A binder for this site on a bacterial YbaK/aminoacyl-tRNA synthetase-associated domain-containing protein faces mixed chemistry. Greasy side chains lie among charges of both signs and exposed backbone groups, and a 65-residue helical minibinder has to cover the grease without stranding a polar group. All structures and binding changes here are computed by a structure prediction model, and none is measured.

Target: MPDVEEYLKSNGIEFVRHEHPAIFTMADEEKYCPHIPGVAGKNLVIKGKKTGRIFLVILATAKRADLKKFAKIAGESKISFAGPEILREKLDLEPGSVSPFGLINDKNHEIFVYIDKELYETDLLNFHPNINTASLEITKEMFRKFLELLQNKIEIIEL

Starting binder: GEEERKKRFEELSARMEKVFEEGDPVKMIELGIDVFGAQYAAEKENTKENLDTFEAILKELEALQ

This is the structural model for those sequences.
């Protein structure tokens, strides 16, 4: 698995690293990470049950995802969460470490990326760097620079 | 013991797989994230505490269906 922080640095993407205990649940996040600067992002890996398409849906952790709206926008009649086996096979990720930076492991650029507009326009964000013991504080400018490196199809939507 | 905890983990994981296959992700959004995390925690460190947490979240998820 490529080192996310090394990848970001080599591409001129600046961030501030914050270490913390391992995060497995939202309760852990609230307990160990409330002081980390920026709006925390949450990352939903969704499967279209009929199409087999895999989606990464990114929004603020505190915001409720309207998955019915997402499914309609994406053109999917039936969706489910992607299980741990799909995460490992397609992204080389474990549960609890899913982040937008995991997309560097999507070598065939098969994952469709949907980013909530509110998050996309947020000045300061934080995400895990594919490990659950650190968070990367990253500006809007640097996050967008990272997205520009990806070959995946990326859409900004209103959830 | 450890063997009993491993068996419990496998049983909980099978229940989780069923609820994701049959369930409505719209209803499960926040608990779905947490149950994957709790499963991973129990897999990484197979303790009674982690298994209890995994089962508690799974029961909430099952109740939403």
């Amino acid at each position: 698995m490529p080192d996310v922080e090394e990848y970001l640095k080599s591409n001129g993407i600046e961030f501030v690293r914050h270490e913390h205990p391992a995060i497995f649940t939202m309760a852990d996040e609230e307990k160990y990470c409330p002081h980390i600067p920026g709006v925390a992002g949450k990352n939903l890996v969704i499967k279209g049950k009929k199409t087999g398409r895999i989606f990464l849906v990114i929004l603020a952790t505190a915001k409720r995802a309207d998955l019915k709206k997402f499914a309609k926008i994406a053109g999917e009649s039936k969706i489910s969460f992607a299980g741990p086996e799909i995460l490992r096979e397609k992204l080389d990720l474990e549960p609890g470490s899913v982040s937008p930076f995991g997309l560097i492991n999507d070598k065939n650029h098969e994952i469709f990326v949907y980013i909530d507009k509110e998050l996309y326009e947020t000045d300061l964000l934080n995400f895990h760097p594919n490990i659950n013991t650190a968070s990367l504080e990253i500006t809007k400018e640097m996050f967008r620079k990272f997205l520009e490196l990806l070959q995946n199809k990326i859409e900004i939507i209103e959830l | 013991g450890e063997e009993e905890r491993k068996k419990r983990f496998e049983e909980l994981s099978a229940r989780m797989e069923k609820v994701f296959e049959e369930g409505d992700p719209v209803k499960m959004i926040e608990l779905g994230i947490d149950v994957f995390g709790a499963q991973y925690a129990a897999e990484k460190e197979n303790t009674k505490e982690n298994l209890d947490t995994f089962e508690a979240i799974l029961k909430e998820l099952e109740a939403l269906q």

Edited positions are always the binder's, and the residues they contact are the target's. Each mutant is built on, and compared with, the working design, which is the best so far.

Q: What comes of I to W at position 33, which rests against M26 and L44, plus A to E at 38, which grazes F24 and T25?

A: Predicted affinity is lower, so the starting design stays. The model cannot place this mutant reliably. A bulky ring or a new charge may be hard to accommodate here.

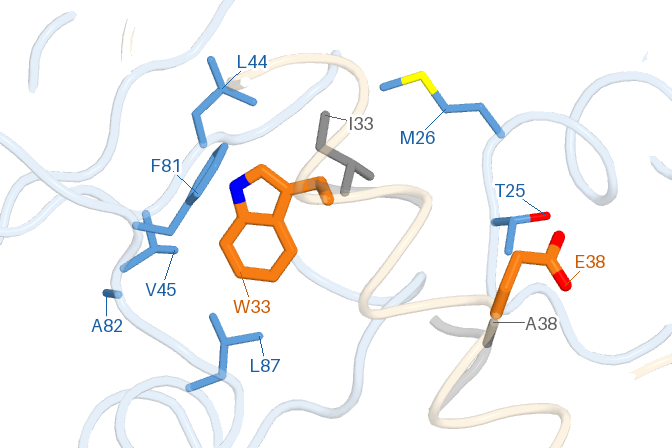
I to W at 33 and A to E at 38 near target T25, M26 and L44, with old side chains gray, new ones orange and target residues blue. Throughout, dashed lines are the polar contacts of just the one model drawn; the text goes by what most predictions agree on, which may be fewer bonds.

Q: How about V to R at position 26, I to F at 29, D to W at 34 and Y to V at 40? The originals touch, respectively, L67 and K68; A65, L67 and F81; T25 and M26; and F24, E94 and P95.

A: Predicted affinity decreases sharply. With no trustworthy binding arrangement, the four edits cannot be untangled.

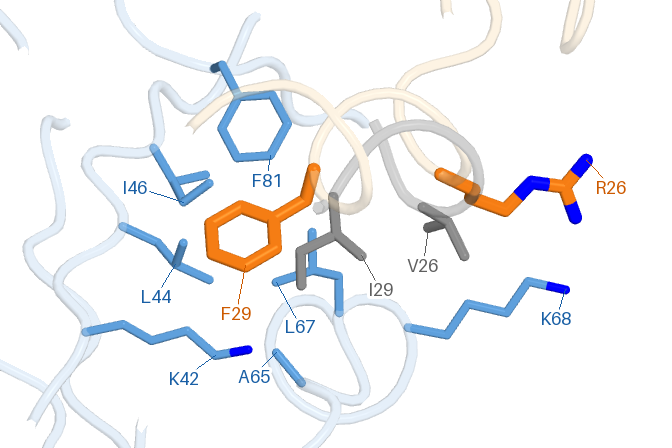
I to F at 29 and V to R at 26, overlaid on the earlier pose beside target L67, K68 and F81.

Q: What if I to L at position 33, against M26 and L44, accompanies G to Y at 37, at the fringe of F24?

A: The mutant underperforms in silico. Its placement is uncertain, so crowding by the tyrosine is only a guess.

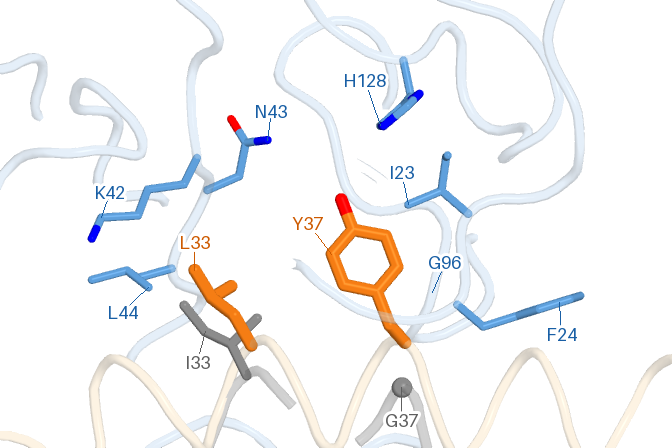
G to Y at 37 and I to L at 33 near target F24 and L44.

Q: Tyrosine 40 lies against F24, E94 and P95. What does Y to L at position 40 do?

A: Predicted affinity increases, giving a new working design. Leucine keeps only F24, while binder P25 gains a backbone hydrogen bond to F81 and binder M28 meets that ring. The smaller side chain may let the helices settle closer.

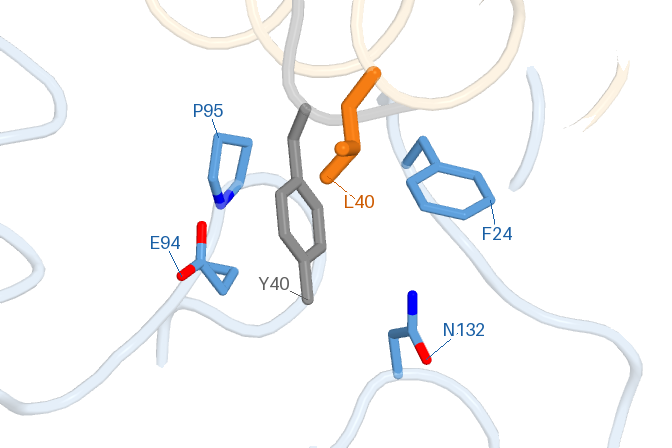
Y to L at 40 beside target F24, E94 and P95.

Q: Next come G to I at position 32, which skims F81, and D to S at 34, which touches T25 and hydrogen-bonds to the M26 backbone. What changes?

A: Predicted binding is essentially unchanged, and neither edit is kept. The binder shifts, isoleucine meets F81 and serine finds no stable partner, so gains and losses may cancel.

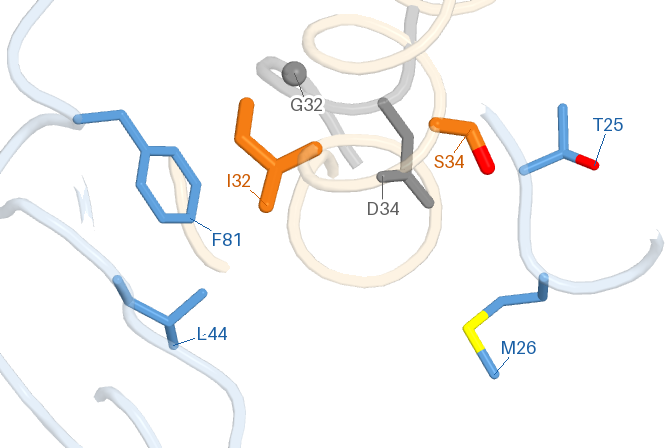
D to S at 34 and G to I at 32 with target T25, M26 and F81.

Q: And G to I at position 32, still beside F81, with F to Y at 36, which contacts F81 and P84?

A: Predicted binding is improved, and both edits carry forward. The binder shifts and isoleucine again meets F81. Tyrosine nestles against L87 and P95 and hydrogen-bonds to the A82 backbone. That bond plausibly helps, though this pairing does not isolate it.

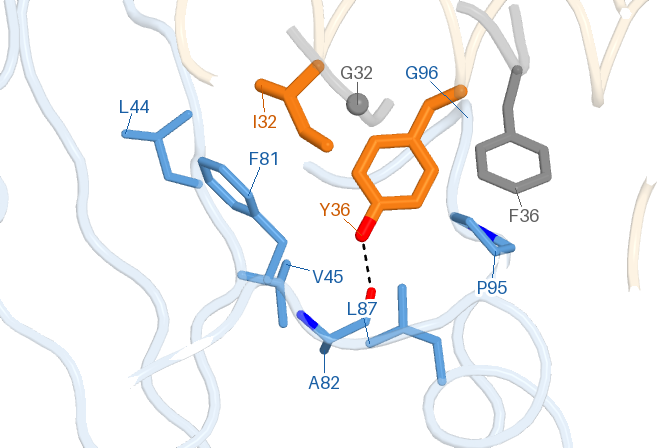
F to Y at 36 and G to I at 32 among target F81, A82, L87 and P95.

Q: What follows from F to N at position 20, V to I at 26, L to I at 40 and E to P at 43? The originals respectively cover F81 through P84, touch K68, contact F24 and G96, and salt-bridge to R88.

A: The predicted effect is strongly negative, with no dependable pose. Proline within a helix and lost hydrophobic cover are both suspects.

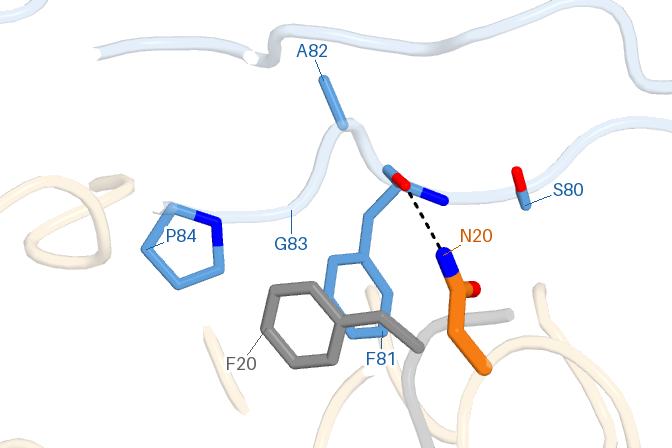
F to N at 20 beside target S80 through P84.

Q: Consider E to Y at position 17, which lies along G83 to E85 and bonds to the E85 backbone, with D to W at 34, bonded to the M26 backbone. How do they fare?

A: Predicted affinity is lower. Tyrosine touches only P84, and tryptophan spreads over F24 to M26. The added packing apparently cannot replace two backbone hydrogen bonds.

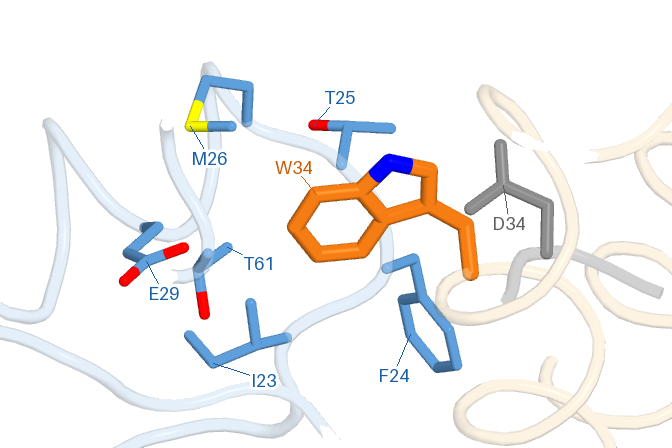
D to W at 34 near target F24, T25 and M26.

Q: What about F to L at position 20, over F81 through P84, and V to E at 26, against K68?

A: Predicted affinity is higher, and this becomes the working design. Leucine only brushes its patch, but glutamate hydrogen-bonds to the L67 and K68 backbone. Backbone NH groups suit a carboxylate, perhaps enough to offset the like charge of nearby D66.

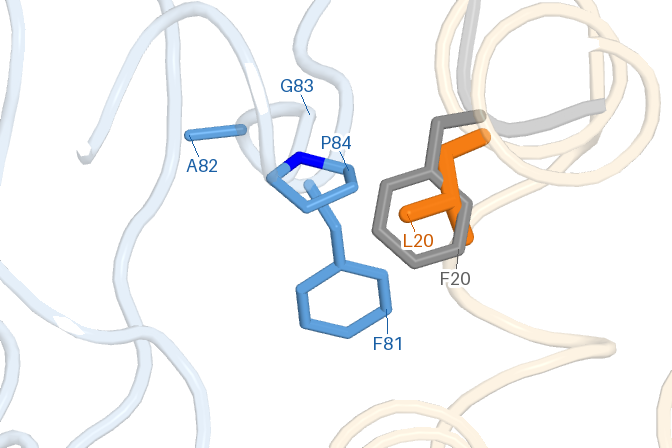
F to L at 20 beside target F81 through P84.

Q: Aspartate 34 still contacts T25 and bonds to the M26 backbone. What does D to S at position 34 do alone?

A: Predicted binding holds about level, so aspartate stays. Serine makes only glancing contacts, suggesting that the bond is dispensable here.

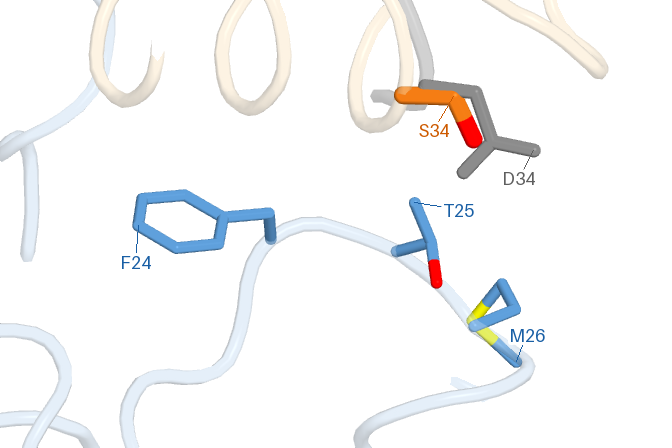
D to S at 34 near target F24, T25 and M26.

Q: Take E to W at position 26, I to V at 29, D to E at 34 and E to R at 43. The originals respectively bond to the L67 and K68 backbone; touch L44, R64, L67 and F81; bond to M26; and pair with R88. What results?

A: Predicted binding is reduced. Glutamate 34 keeps the bond, and arginine pairs with E85 and E94, though close to positive R88. Tryptophan forfeits the backbone bonds and valine reaches only L67 and F81, which may outweigh the new salt bridges.

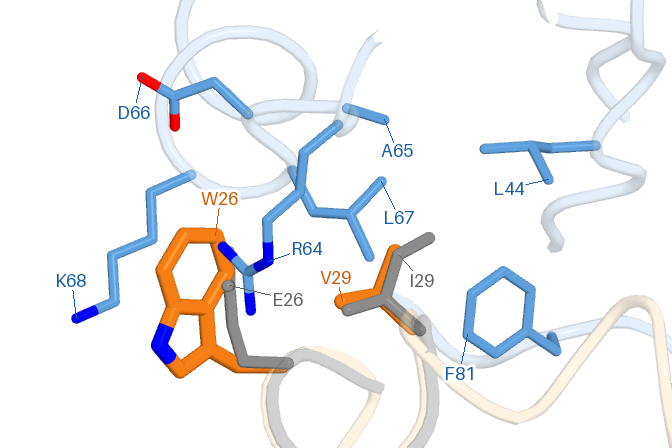
E to W at 26 and I to V at 29 near target R64, L67, K68 and F81.

Q: How does I to M at position 32, on F81, combine with E to L at 43, the partner of R88?

A: Predicted affinity falls steeply, and the model finds no convincing placement. Leucine may be ill-suited between R88 and E94, but methionine could also be responsible.

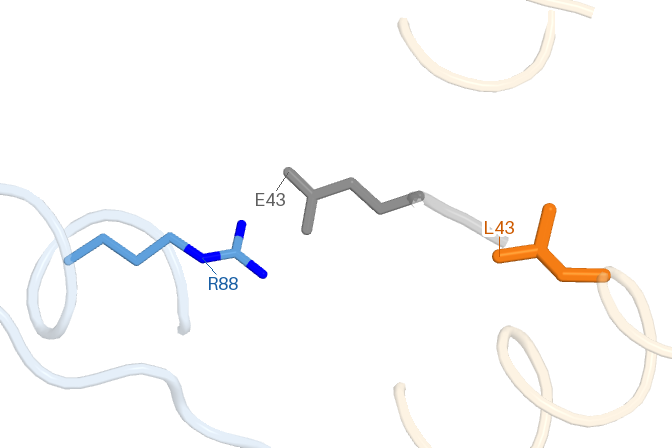
E to L at 43, overlaid on the earlier pose beside target R88.

Q: What of E to F at position 21, I to M at 32, D to R at 34 and A to V at 41? Currently these pair with K47, touch F81, bond to M26 and touch F24, respectively.

A: The mutant underperforms badly in silico. Phenylalanine leans on K49, methionine and valine keep the old partners, and arginine touches only T25. The K47 and M26 interactions vanish, but that hardly explains so large a drop.

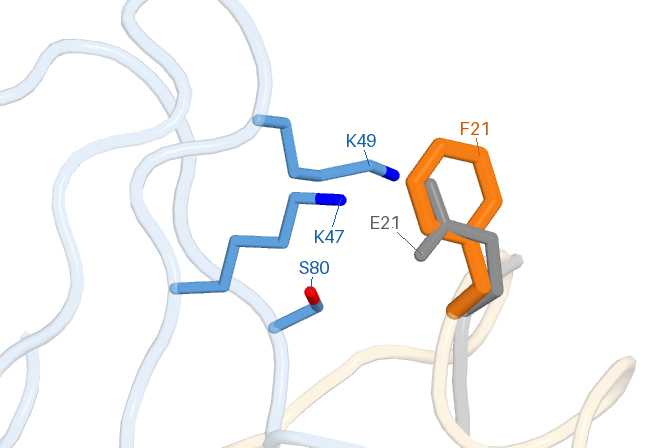
E to F at 21 near target K47 and K49.

Q: Suppose E to D at position 26, bonded to the L67 and K68 backbone, joins L to W at 40, against F24 and G96?

A: Predicted affinity barely moves, and the working design stands. Aspartate keeps the L67 bond and pairs with K68, while tryptophan also reaches E94, S97 and N132. More contact need not mean a better fit.

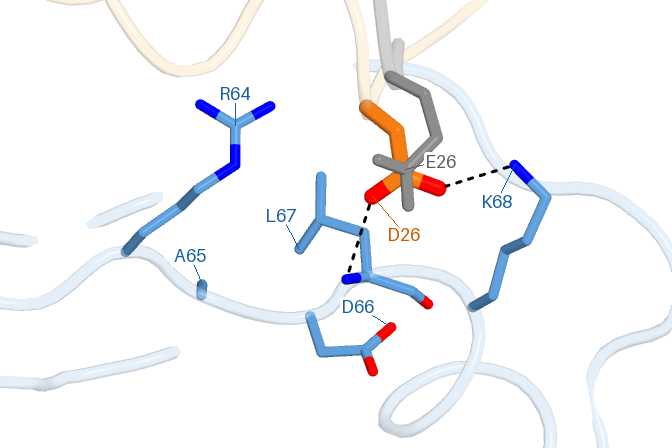
E to D at 26 beside target R64 through K68.

Q: What happens with I to K at position 29, among L44, R64, L67 and F81, and I to D at 32, on F81?

A: Predicted binding is greatly reduced. Lysine merely grazes R64, and aspartate sits against F81. Charges probably pay heavily for shedding water on this greasy patch.

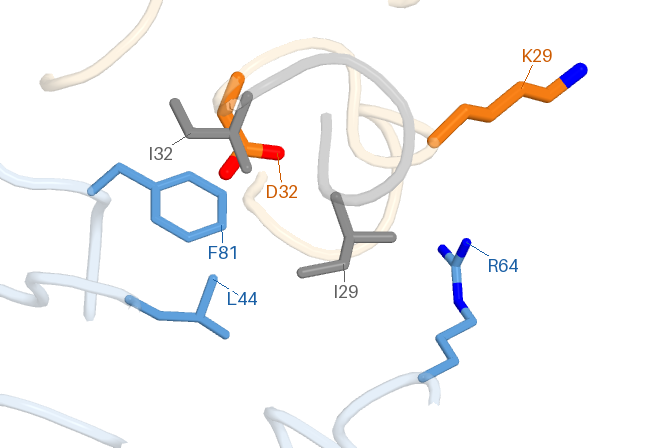
I to K at 29 and I to D at 32, with the old binder overlaid on the new pose, near target L44, R64 and F81.

Q: Positions 22 and 37 only skim K49 and F24, respectively. What do E to W at 22 and G to F at 37 bring?

A: The predicted effect is roughly neutral, so neither is kept. Tryptophan stays peripheral. Phenylalanine meets I23 and F24, but binder E26 loses its backbone bonds, possibly cancelling the gain.

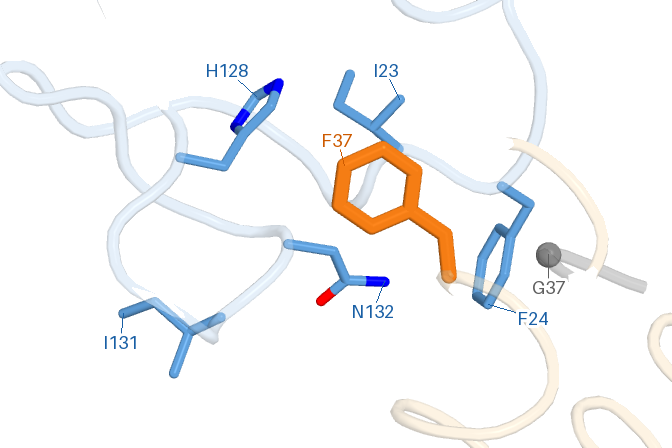
G to F at 37 beside target I23 and F24.

Q: Now for M to Y at position 28, on F81; I to L at 33, on M26; D to S at 34, bonded to M26; and E to K at 43, paired with R88 but near E94. What is the outcome?

A: This mutant outperforms the working design in silico and replaces it. Tyrosine stays on F81, leucine moves to K42 and serine makes little contact. Lysine pairs with E94, while binder E10 takes over R88 and binder E17 bonds to the I86 backbone. Better charge matching may contribute, though no edit is isolated.

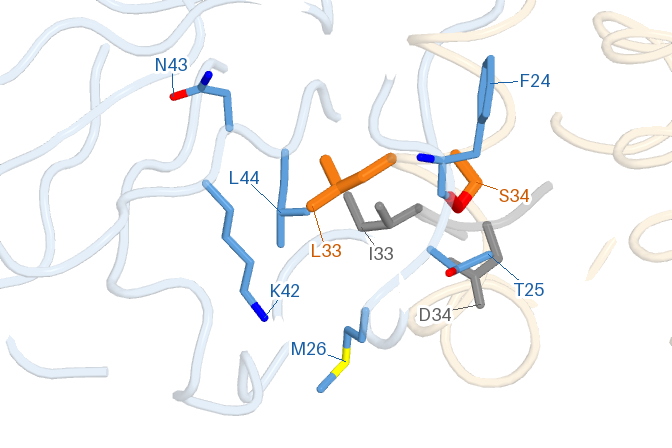
I to L at 33 and D to S at 34 near target F24, M26 and K42.

Q: Glutamate 17 bonds to the E85 and I86 backbone. What does E to P at position 17 do?

A: Predicted affinity decreases dramatically. Proline has no lasting target contact, and binder E10 loses R88. The likely causes are the missing hydrogen bonds and a distorted first helix.

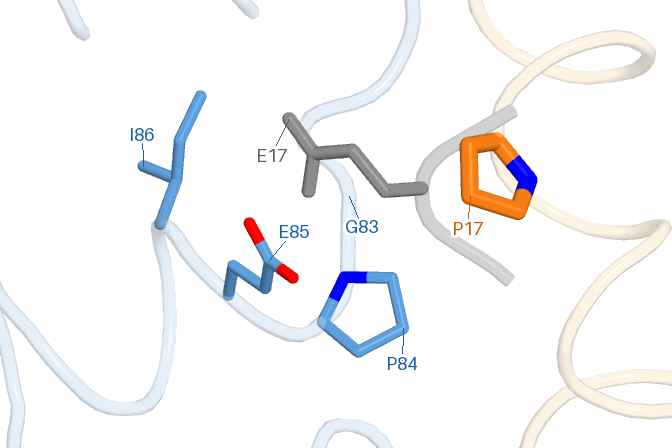
E to P at 17 beside target G83 through I86.

Q: What about E to L at position 21, which pairs with K47 and bonds through its backbone to K49, and L to V at 33, on K42?

A: The predicted effect is positive, and both edits are kept. The K49 bond and K42 contact persist, the K47 salt bridge goes, and binder E26 and I29 engage R64. These contacts do not clearly explain the gain.

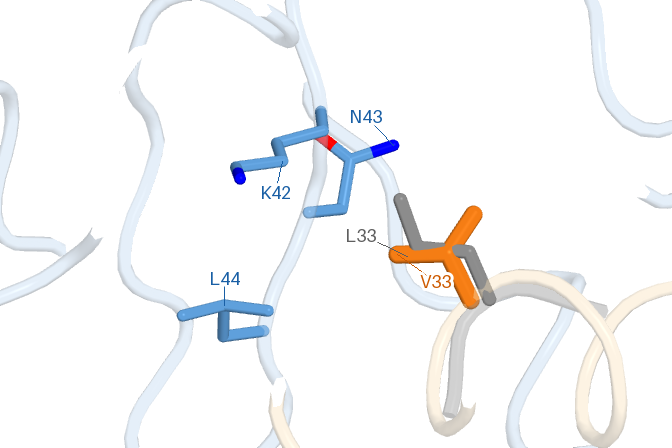
L to V at 33 near target K42, N43 and L44.

That mutant is the best overall, with a confidently modelled interface and far higher predicted affinity than the start.

Final binder: GEEERKKRFEELSARMEKVLLEGDPEKYIELIVSVYGAQLAAKKENTKENLDTFEAILKELEALQ

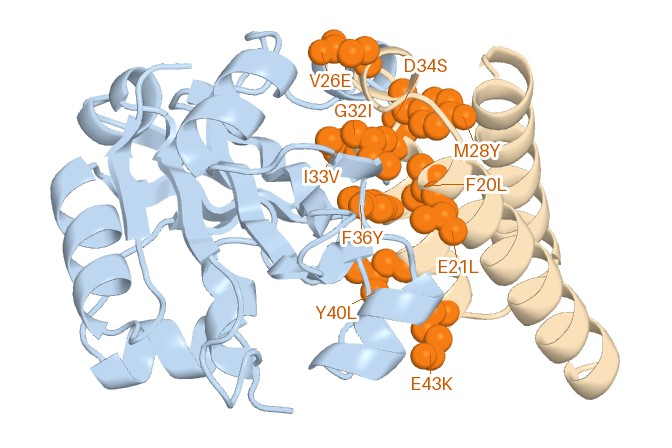
The final complex, with the target pale blue, the binder pale orange and side chains that differ from the start as orange spheres.

The predictions favor a hydrophobic centre. Binder L20, P25, Y28 and I32 surround target F81, I29 covers target L67, and leucine beats tyrosine at 40. Binder Y36 combines packing with hydrogen bonds to the target backbone.

Around that centre, they favor matched polar groups: glutamate at 17 for the backbone of target E85 and I86, acids at 26 and 30 near target R64, and binder E10 and K43 for target R88 and E94. Position 34 can be as small as serine. Many of these preferences come from combined edits and remain tentative.

The predictions argue against proline in the first helix and charges at 29 and 32 together, and they show no clear reward for adding bulky rings at the rim.